The target is a bacterial type II toxin-antitoxin system mRNA interferase toxin of the RelE/StbE family.

Target sequence: MWNRKKNISEIINQINNQSKPYQLGKTNYFLRNSNKLLHKNIRQSVLVSTLYLLVNNPNEPSLYTHKLSFRDHISSKINKKYRLIWYYSKKTPKTIILIDIGNHDNVY

Starting minibinder sequence: MSDEQMDKIVDAMFKNASKGPEAIVEVVRELLESSDDDLDDDDVLRLLAFFYYVNGGKPEFFDLLSELLESQ

Predicted complex (target, then binder):
Amino acid sequence: MWNRKKNISEIINQINNQSKPYQLGKTNYFLRNSNKLLHKNIRQSVLVSTLYLLVNNPNEPSLYTHKLSFRDHISSKINKKYRLIWYYSKKTPKTIILIDIGNHDNVY
Amino acid sequence: MSDEQMDKIVDAMFKNASKGPEAIVEVVRELLESSDDDLDDDDVLRLLAFFYYVNGGKPEFFDLLSELLESQ
């Protein structure tokens, strides 16, 4: 299922097909920025595992999910270096909209 | 523990998930035994959370992995 290298859109679609409590949406910015990082700076399995935890329970303690002081953006931990930036969809219940992957050194 | 070593452990758990929980625990043991890096509390939380959800949210073998991680 995950043995082949996938792009971000394929990863999101495959997770959404697994009938989890939450569904993933994405911005165009997320697609462009995260595709630059995937398979170079972030292993597919690491990103997939993070998204897997997130769609099962956004408040899972190991994600260290917290609201950012800027807008309604929410941060969840990928690893020590990287953070996943997202928000809850206001239009669709139980839907997480992925915005960005930020290096914790550059997160605002 | 460094992101590189943690990412290797997560990758190995992910790749062995279809073999069942015993295979996951064994690969984690092998990687921890080969590493001098110590797990901190945050590392333990992430590994236990991933183990729990990848095994369908059941507590099967949870004590085995948690005991292994606590002994580090």
């Amino acid at each position: 299922m995950w043995n082949r290298k996938k792009n971000i859109s394929e990863i999101i679609n495959q997770i959404n097909n697994q009938s989890k409590p939450y569904q993933l949406g994405k911005t165009n910015y997320f697609l462009r920025n995260s595709n630059k990082l995937l398979h170079k700076n972030i292993r597919q399995s690491v990103l997939v595992s993070t998204l897997y935890l997130l769609v099962n329970n956004p408040n899972e303690p190991s994600l260290y999910t917290h609201k950012l002081s800027f807008r309604d953006h929410i941060s969840s931990k990928i690893n020590k270096k990287y953070r996943l930036i997202w928000y809850y969809s206001k239009k669709t219940p139980k839907t997480i909209i992925l915005i960005d992957i930020g290096n914790h050194d550059n997160v605002y | 523990m460094s992101d590189e070593q943690m990412d290797k452990i997560v990758d190995a758990m992910f790749k062995n998930a279809s073999k069942g929980p015993e295979a996951i625990v064994e690969v984690v043991r092998e990687l921890l035994e080969s590493s001098d890096d110590d797990l901190d509390d945050d590392d333990v939380l992430r590994l236990l959370a991933f183990f729990y959800y990848v095994n369908g949210g059941k507590p099967e073998f949870f004590d085995l992995l948690s005991e292994l991680l606590e002994s580090q």

All structures and binding changes described here are computed predictions, not measurements.

Step 1. What is the expected outcome of the binder substitutions D7E and V44I relative to the parent, meaning the best design so far?

Result: Binding is likely much impaired. In the binder's first helix, D7 hydrogen-bonds to target N79 and lies against target V46, while V44 in the third helix has no stable contact. Glutamate's extra carbon may misplace the acid group, but the variant cannot be positioned reliably, and either substitution could be responsible.

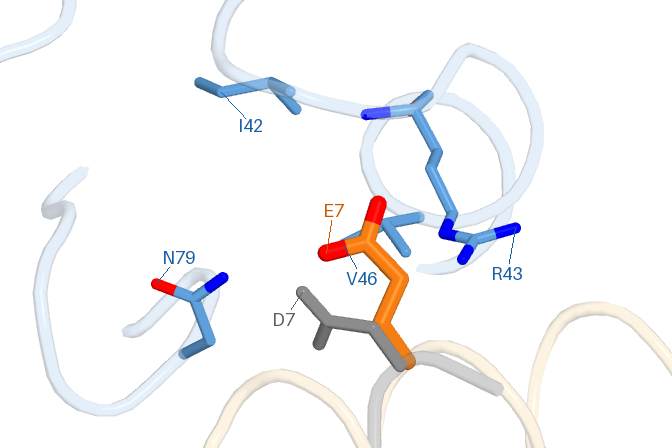
D7E laid onto the parent's pose near target R43, V46 and N79, with the old side chain gray, the new one orange and target residues blue. Throughout, dashed lines are the polar contacts of just the one model drawn; the discussion ignores those that don't recur across predictions.

Step 2. If only variants that improve binding are worth keeping, does V10L with L45I qualify?

Result: It doesn't; predicted binding goes down. Binder V10 grazes target S45 and S49, and binder L45 rests on target S62. Both substitutions stay hydrophobic, which suggests a problem of size or branching, though there is no dependable model of the new complex to check.

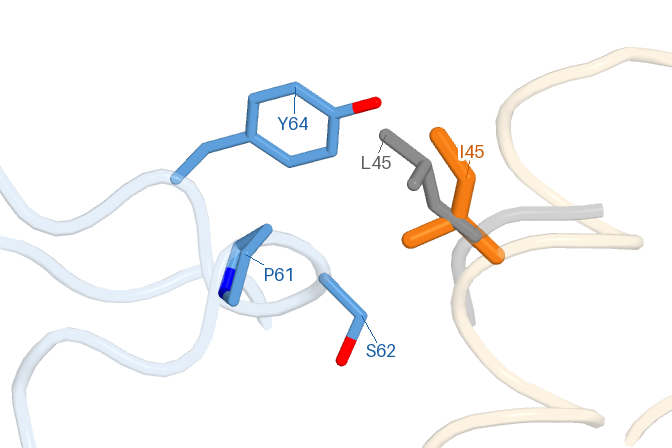
L45I beside target P61, S62 and Y64.

Step 3. Tighter or looser binding after D40G and L45E?

Result: Looser, by prediction. Glycine removes the salt bridge from binder loop residue D40 to target K80, and glutamate puts a charge where leucine meets target S62. Either could be costly, and the variant's placement is uncertain.

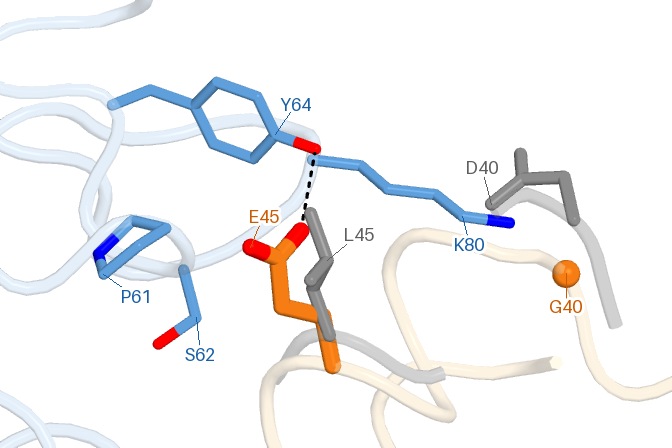
L45E and D40G with target P61, S62, Y64 and K80.

Step 4. How would K8R and L45G change the binder's engagement with the target?

Result: They greatly weaken modelled engagement, leaving no trustworthy bound arrangement. Binder K8 only brushes target R43, and arginine keeps its charge. L45G is the likelier cause, since glycine removes the side chain touching target S62 and tends to destabilize helices, but it is not tested alone.

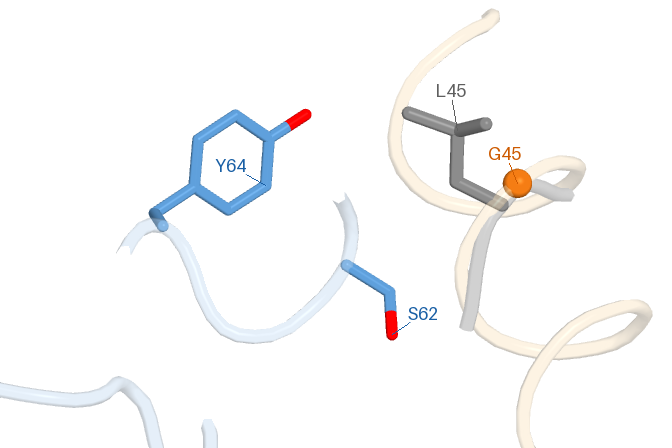
L45G laid onto the parent's pose near target S62 and Y64.

Step 5. Does the variant with D11Y and A49V bind less or more avidly than the parent?

Result: Far less avidly, as computed. Binder D11 forms a salt bridge with target R43 and a hydrogen bond with target S45, while binder A49 sits against target E60. Tyrosine gives up the charge, and valine may crowd a close fit. Without a reliable structure, both explanations remain guesses.

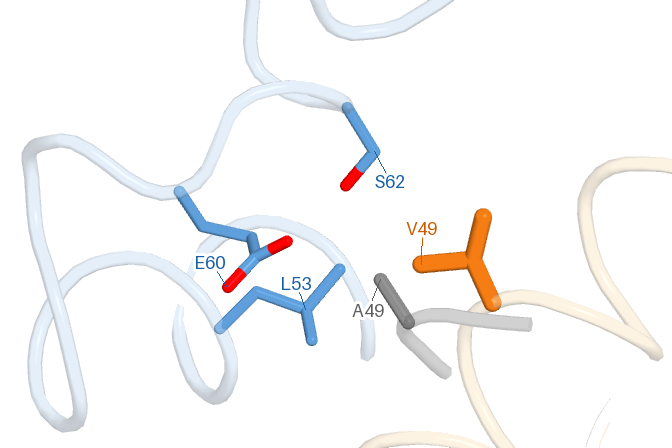
A49V among target L53, E60 and S62.

Step 6. If D42L were made, would binding suffer?

Result: Yes, predicted binding suffers badly. Binder D42 touches target Y64 and hydrogen-bonds to it. Leucine cannot make that bond and presumably offers the tyrosine ring too little in exchange, although its own contacts cannot be established.

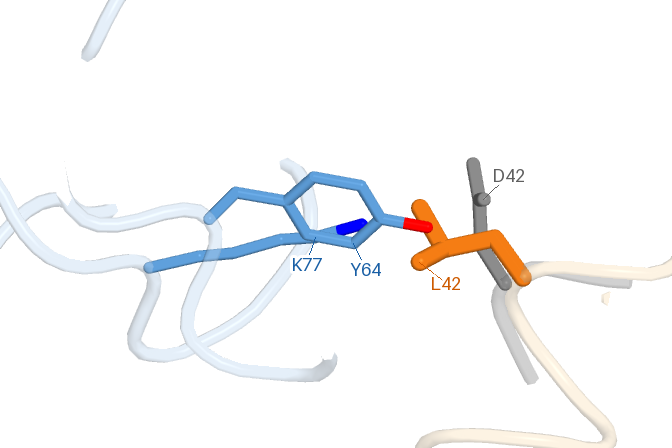
D42L laid onto the parent's pose near target Y64 and K77.

Step 7. What binding outcome should be expected from A49S?

Result: Binding is likely much impaired, and no clear docking emerges. Serine adds only a hydroxyl to the binder alanine that meets target E60. Burying that group without a good partner may be costly, and serine also favors helices less than alanine does.

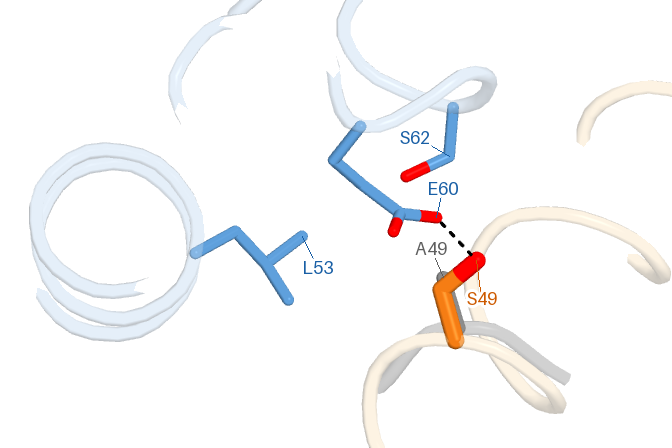
A49S among target L53, E60 and S62.

Step 8. Does D11Q qualify as an improvement?

Result: It doesn't; computed binding falls, and the binder's position becomes doubtful. Glutamine could still hydrogen-bond to target S45 but cannot form the salt bridge to target R43. Both neutral replacements tried at binder position 11 appear in losing variants, suggesting that the charge matters in this parent.

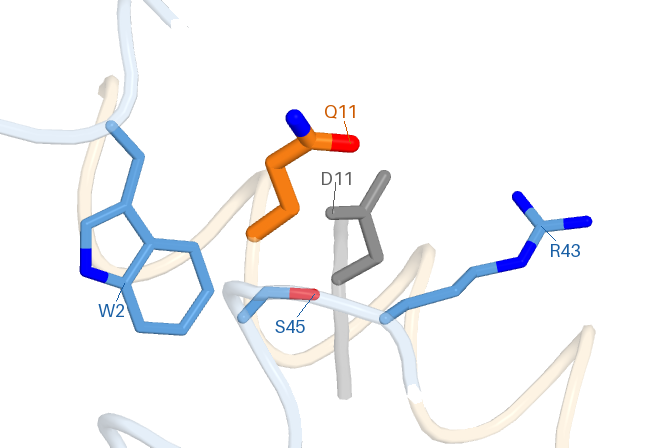
D11Q near target W2, R43 and S45.

Step 9. Is binding tighter or looser with D3L and R46E?

Result: Much looser in the prediction, with no convincing complex. Binder R46 hydrogen-bonds to the backbone of target S62, K77 and I78, and binder D3 to that of target K80 and K81. Glutamate cannot donate hydrogen bonds as arginine does, and leucine's side chain cannot accept them, so two anchors are probably lost together. The starting design remains the parent.

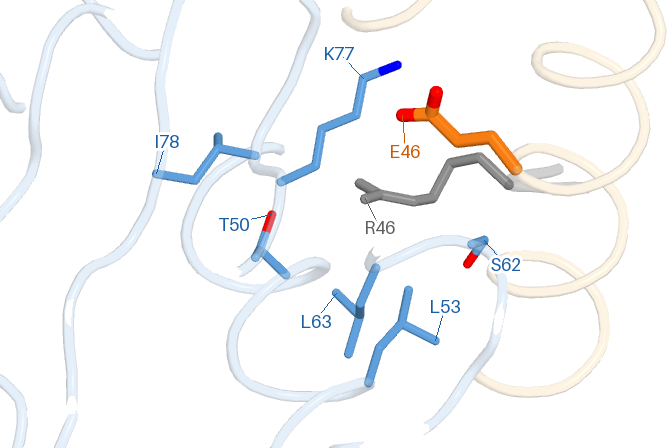
R46E laid onto the parent's pose among target T50, L53, S62, K77 and I78.

Step 10. What would Y53F do to engagement with the target?

Result: It strengthens predicted engagement and is carried forward. Binder Y53 contacts target Y52, L53, N56 and E60, whereas F53 keeps only its packing against target Y52. Elsewhere, binder F14 trades target W2 for S49, and binder A49 leaves target E60. These contacts do not explain the gain.

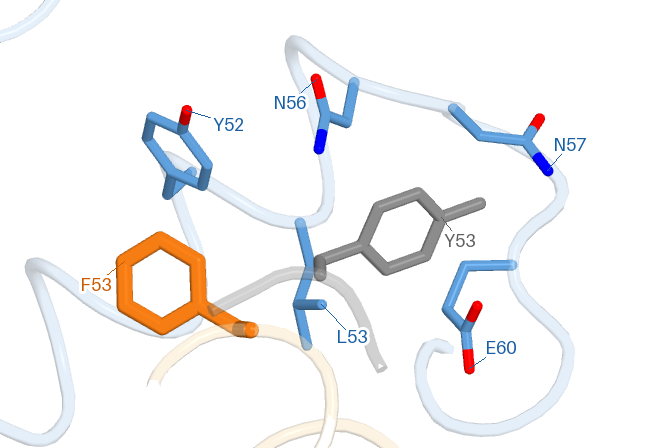
Y53F with target Y52, L53, N56, N57 and E60.

Step 11. Would the binder hold the target less or more avidly with V10L and Y52M?

Result: Less avidly, according to the model. Binder L10 meets target V46 just as valine does, and binder M52 gains only a glancing contact with the target's own Y52. The binder shifts, losing hydrogen bonds from its M1 and D3 to target K80 and K81. V10L also appears in step 2, so its bulk is a suspect, though never isolated.

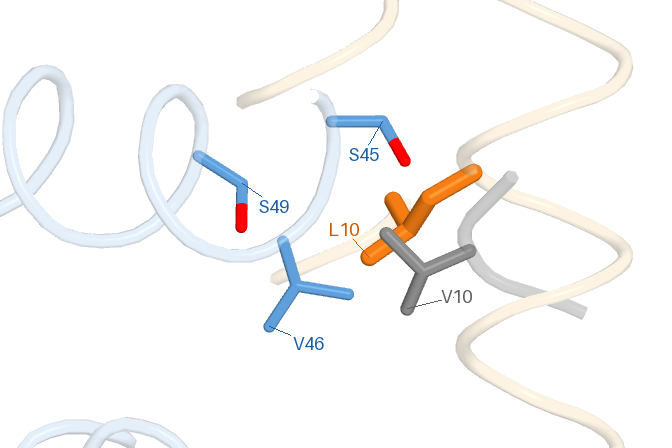
V10L near target S45, V46 and S49.

Step 12. Would binding suffer if F53Y and V54L were made?

Result: No, predicted binding improves greatly, and this becomes the parent. Binder V54 makes no lasting contact, but the longer leucine reaches target Y52. The restored binder Y53 meets target Y52, L53 and N56. In the first helix, E4 and M6 gain contact with target R43 and V46, and D3 exchanges a hydrogen bond to target K80 for one to N79.

This design differs from the start only by V54L, so leucine accounts for the advantage over that design, plausibly by covering the target's aromatic ring. Whether phenylalanine at 53 would do as well beside it is untested.

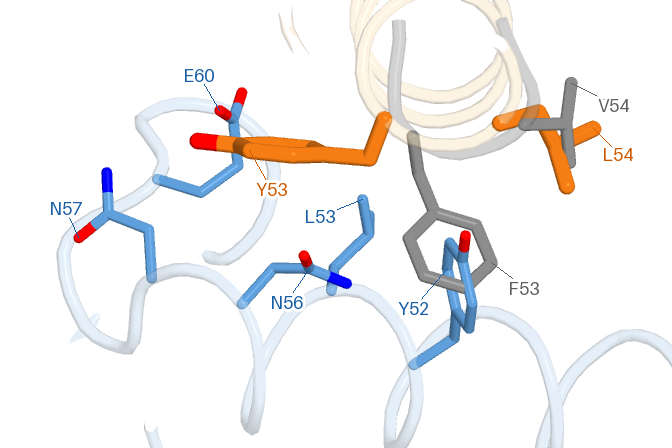
F53Y and V54L near target Y52, L53 and N56, with the old binder laid onto the new pose.

Step 13. How is D42F with L45M expected to compare with the parent?

Result: Binding is likely improved, and both substitutions are kept. Binder position 42 gives up a hydrogen bond to target Y64 and a salt bridge to target K77, but phenylalanine lies against both residues and target N79. Binder M45 keeps the contact with target S62 and extends to P61. Binder E4 also gains a salt bridge to target R43, and binder R46 gains hydrogen bonds to target S62.

A broad ring may repay the lost polar bonds better than leucine does in step 6, and flexible methionine may fit the neighboring loop. However, the parent has changed since then, and neither substitution can take sole credit.

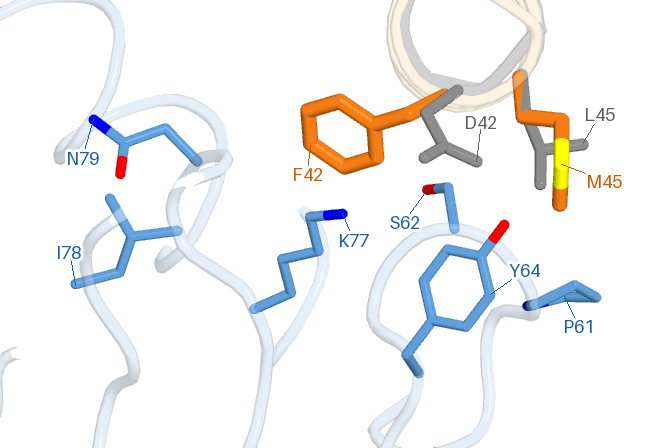
D42F and L45M with target P61, S62, Y64, K77 and N79.

Step 14. With room only for variants that bind better, does D7E alone make the cut?

Result: It doesn't; predicted binding drops sharply. In this parent, binder D7 hydrogen-bonds to both the backbone and side chain of target S45. Glutamate abandons those bonds for a salt bridge with target R43, which binder E4 loses. The shorter aspartate seems to have the right reach for the start of this target helix, consistent with step 1.

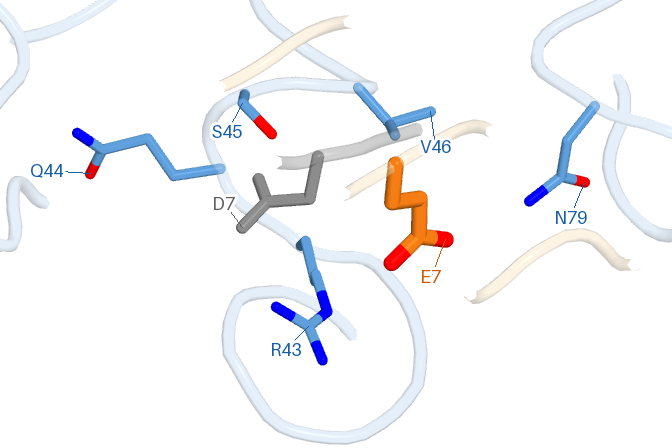
D7E near target R43, Q44, S45, V46 and N79.

Step 15. Tighter or looser when D7E comes with F50L?

Result: Looser, as modelled. Binder E7 again leaves target S45 and takes over target R43 from binder E4. Binder L50 touches target S49 and Y52, just as phenylalanine does. The loss is smaller than with D7E alone, so F50L may soften it, though the contacts at position 50 do not show why.

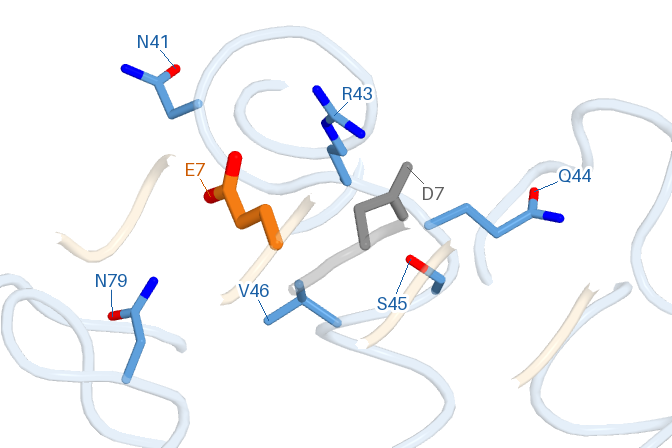
D7E with target N41, R43, S45, V46 and N79.

Step 16. How would E4Y and M45P alter engagement?

Result: They are predicted to weaken it severely. Binder E4 pairs with target R43, and binder M45 rests on target P61 and S62, but neither replacement holds a steady contact. Tyrosine lacks the complementary charge, and proline may also distort the binder's third helix. Their shares of the loss cannot be separated.

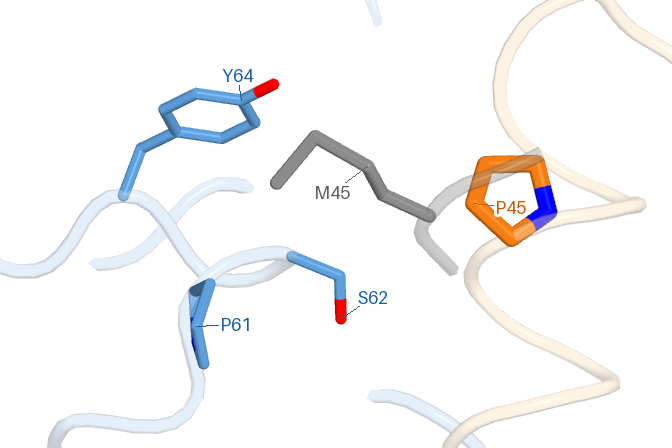
M45P beside target P61, S62 and Y64.

Step 17. Does the variant with D3E and F14M bind less or more avidly than the parent?

Result: About equally avidly in the prediction, so the parent stays. Binder E3 preserves the hydrogen bond to target N79. Binder M14 keeps target V48 while exchanging target W2 for S45, and binder E4 loses its salt bridge to target R43. Keeping an acid at 3 and a sizable hydrophobic group at 14 appears sufficient, unless opposing effects cancel.

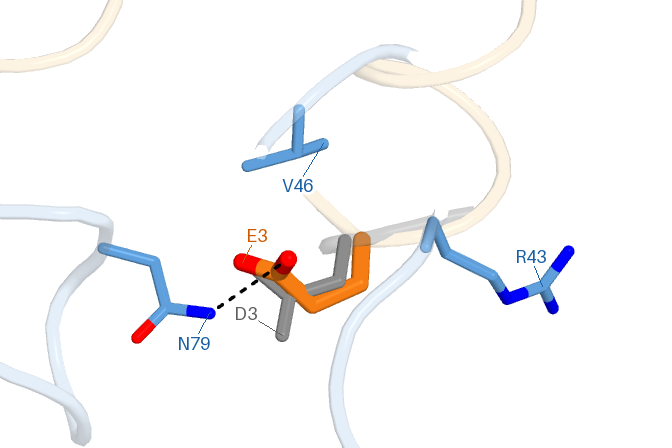
D3E near target R43, V46 and N79.

Step 18. If F42Y and L54Y were made, would binding suffer?

Result: Yes, computed binding suffers greatly. Binder Y42 retains target Y64 but loses K77 and N79, while binder Y54 still touches target Y52. The first helix also rearranges its contacts, with binder D7 losing its bond to the backbone of target S45. Added polarity or bulk at either site may unsettle the fit.

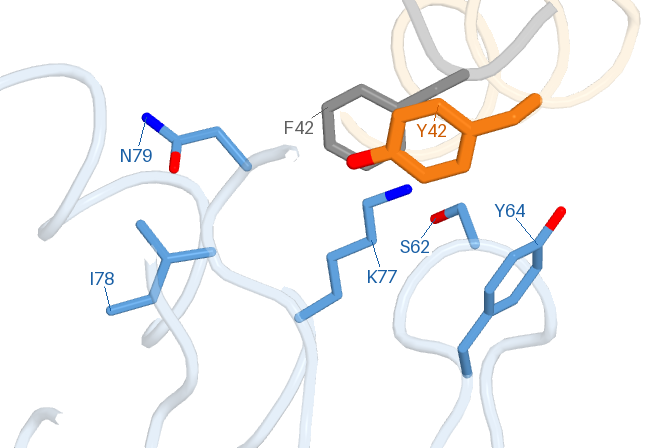
F42Y among target S62, Y64, K77, I78 and N79.

The best design overall comes from step 13. It carries D42F, L45M and V54L, has a confidently modelled interface, and is predicted to bind far better than the start.

Final sequence: MSDEQMDKIVDAMFKNASKGPEAIVEVVRELLESSDDDLDDFDVMRLLAFFYYLNGGKPEFFDLLSELLESQ

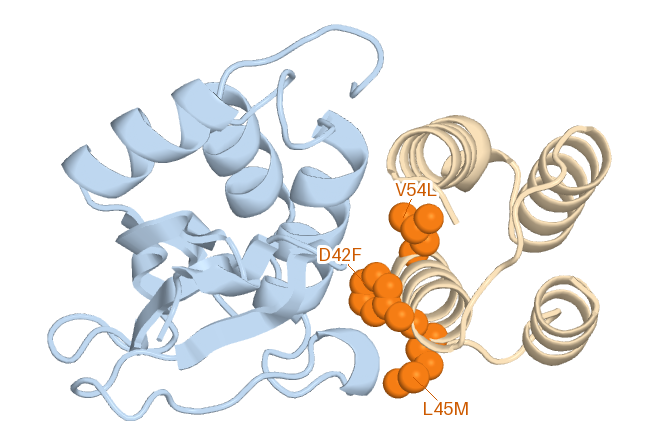
The whole final complex, with the target pale blue, the binder pale orange and the side chains that differ from the start as orange spheres.

The predictions favor a binder whose third helix surrounds an arginine with hydrophobic side chains. Binder R46 hydrogen-bonds to target T50 and S62 and to the backbone of target S62, K77 and I78. The clearest gain is leucine at binder position 54, which joins binder F50 and Y53 around target Y52. Phenylalanine at 42 and methionine at 45 are favored as a pair, covering target P61, S62, Y64, K77 and N79. Binder position 49 does best as alanine, against target L53 and E60.

On the binder's first helix, the predictions favor well-placed acids: a short aspartate at 7 for target S45, glutamate at 4 for target R43, and either acid at 3 for target N79. Aspartate at 11 is worth keeping, as are valine at 10 and a large hydrophobic residue at 14 for target V48.

The binder substitutions most clearly disfavored are D7E, D11Q, D42L and A49S, each of which lowers predicted binding alone. Paired substitutions argue more tentatively against reversing the charge at 46, placing glycine, proline, glutamate or isoleucine at 45, and introducing tyrosine at 4, 42 or 54.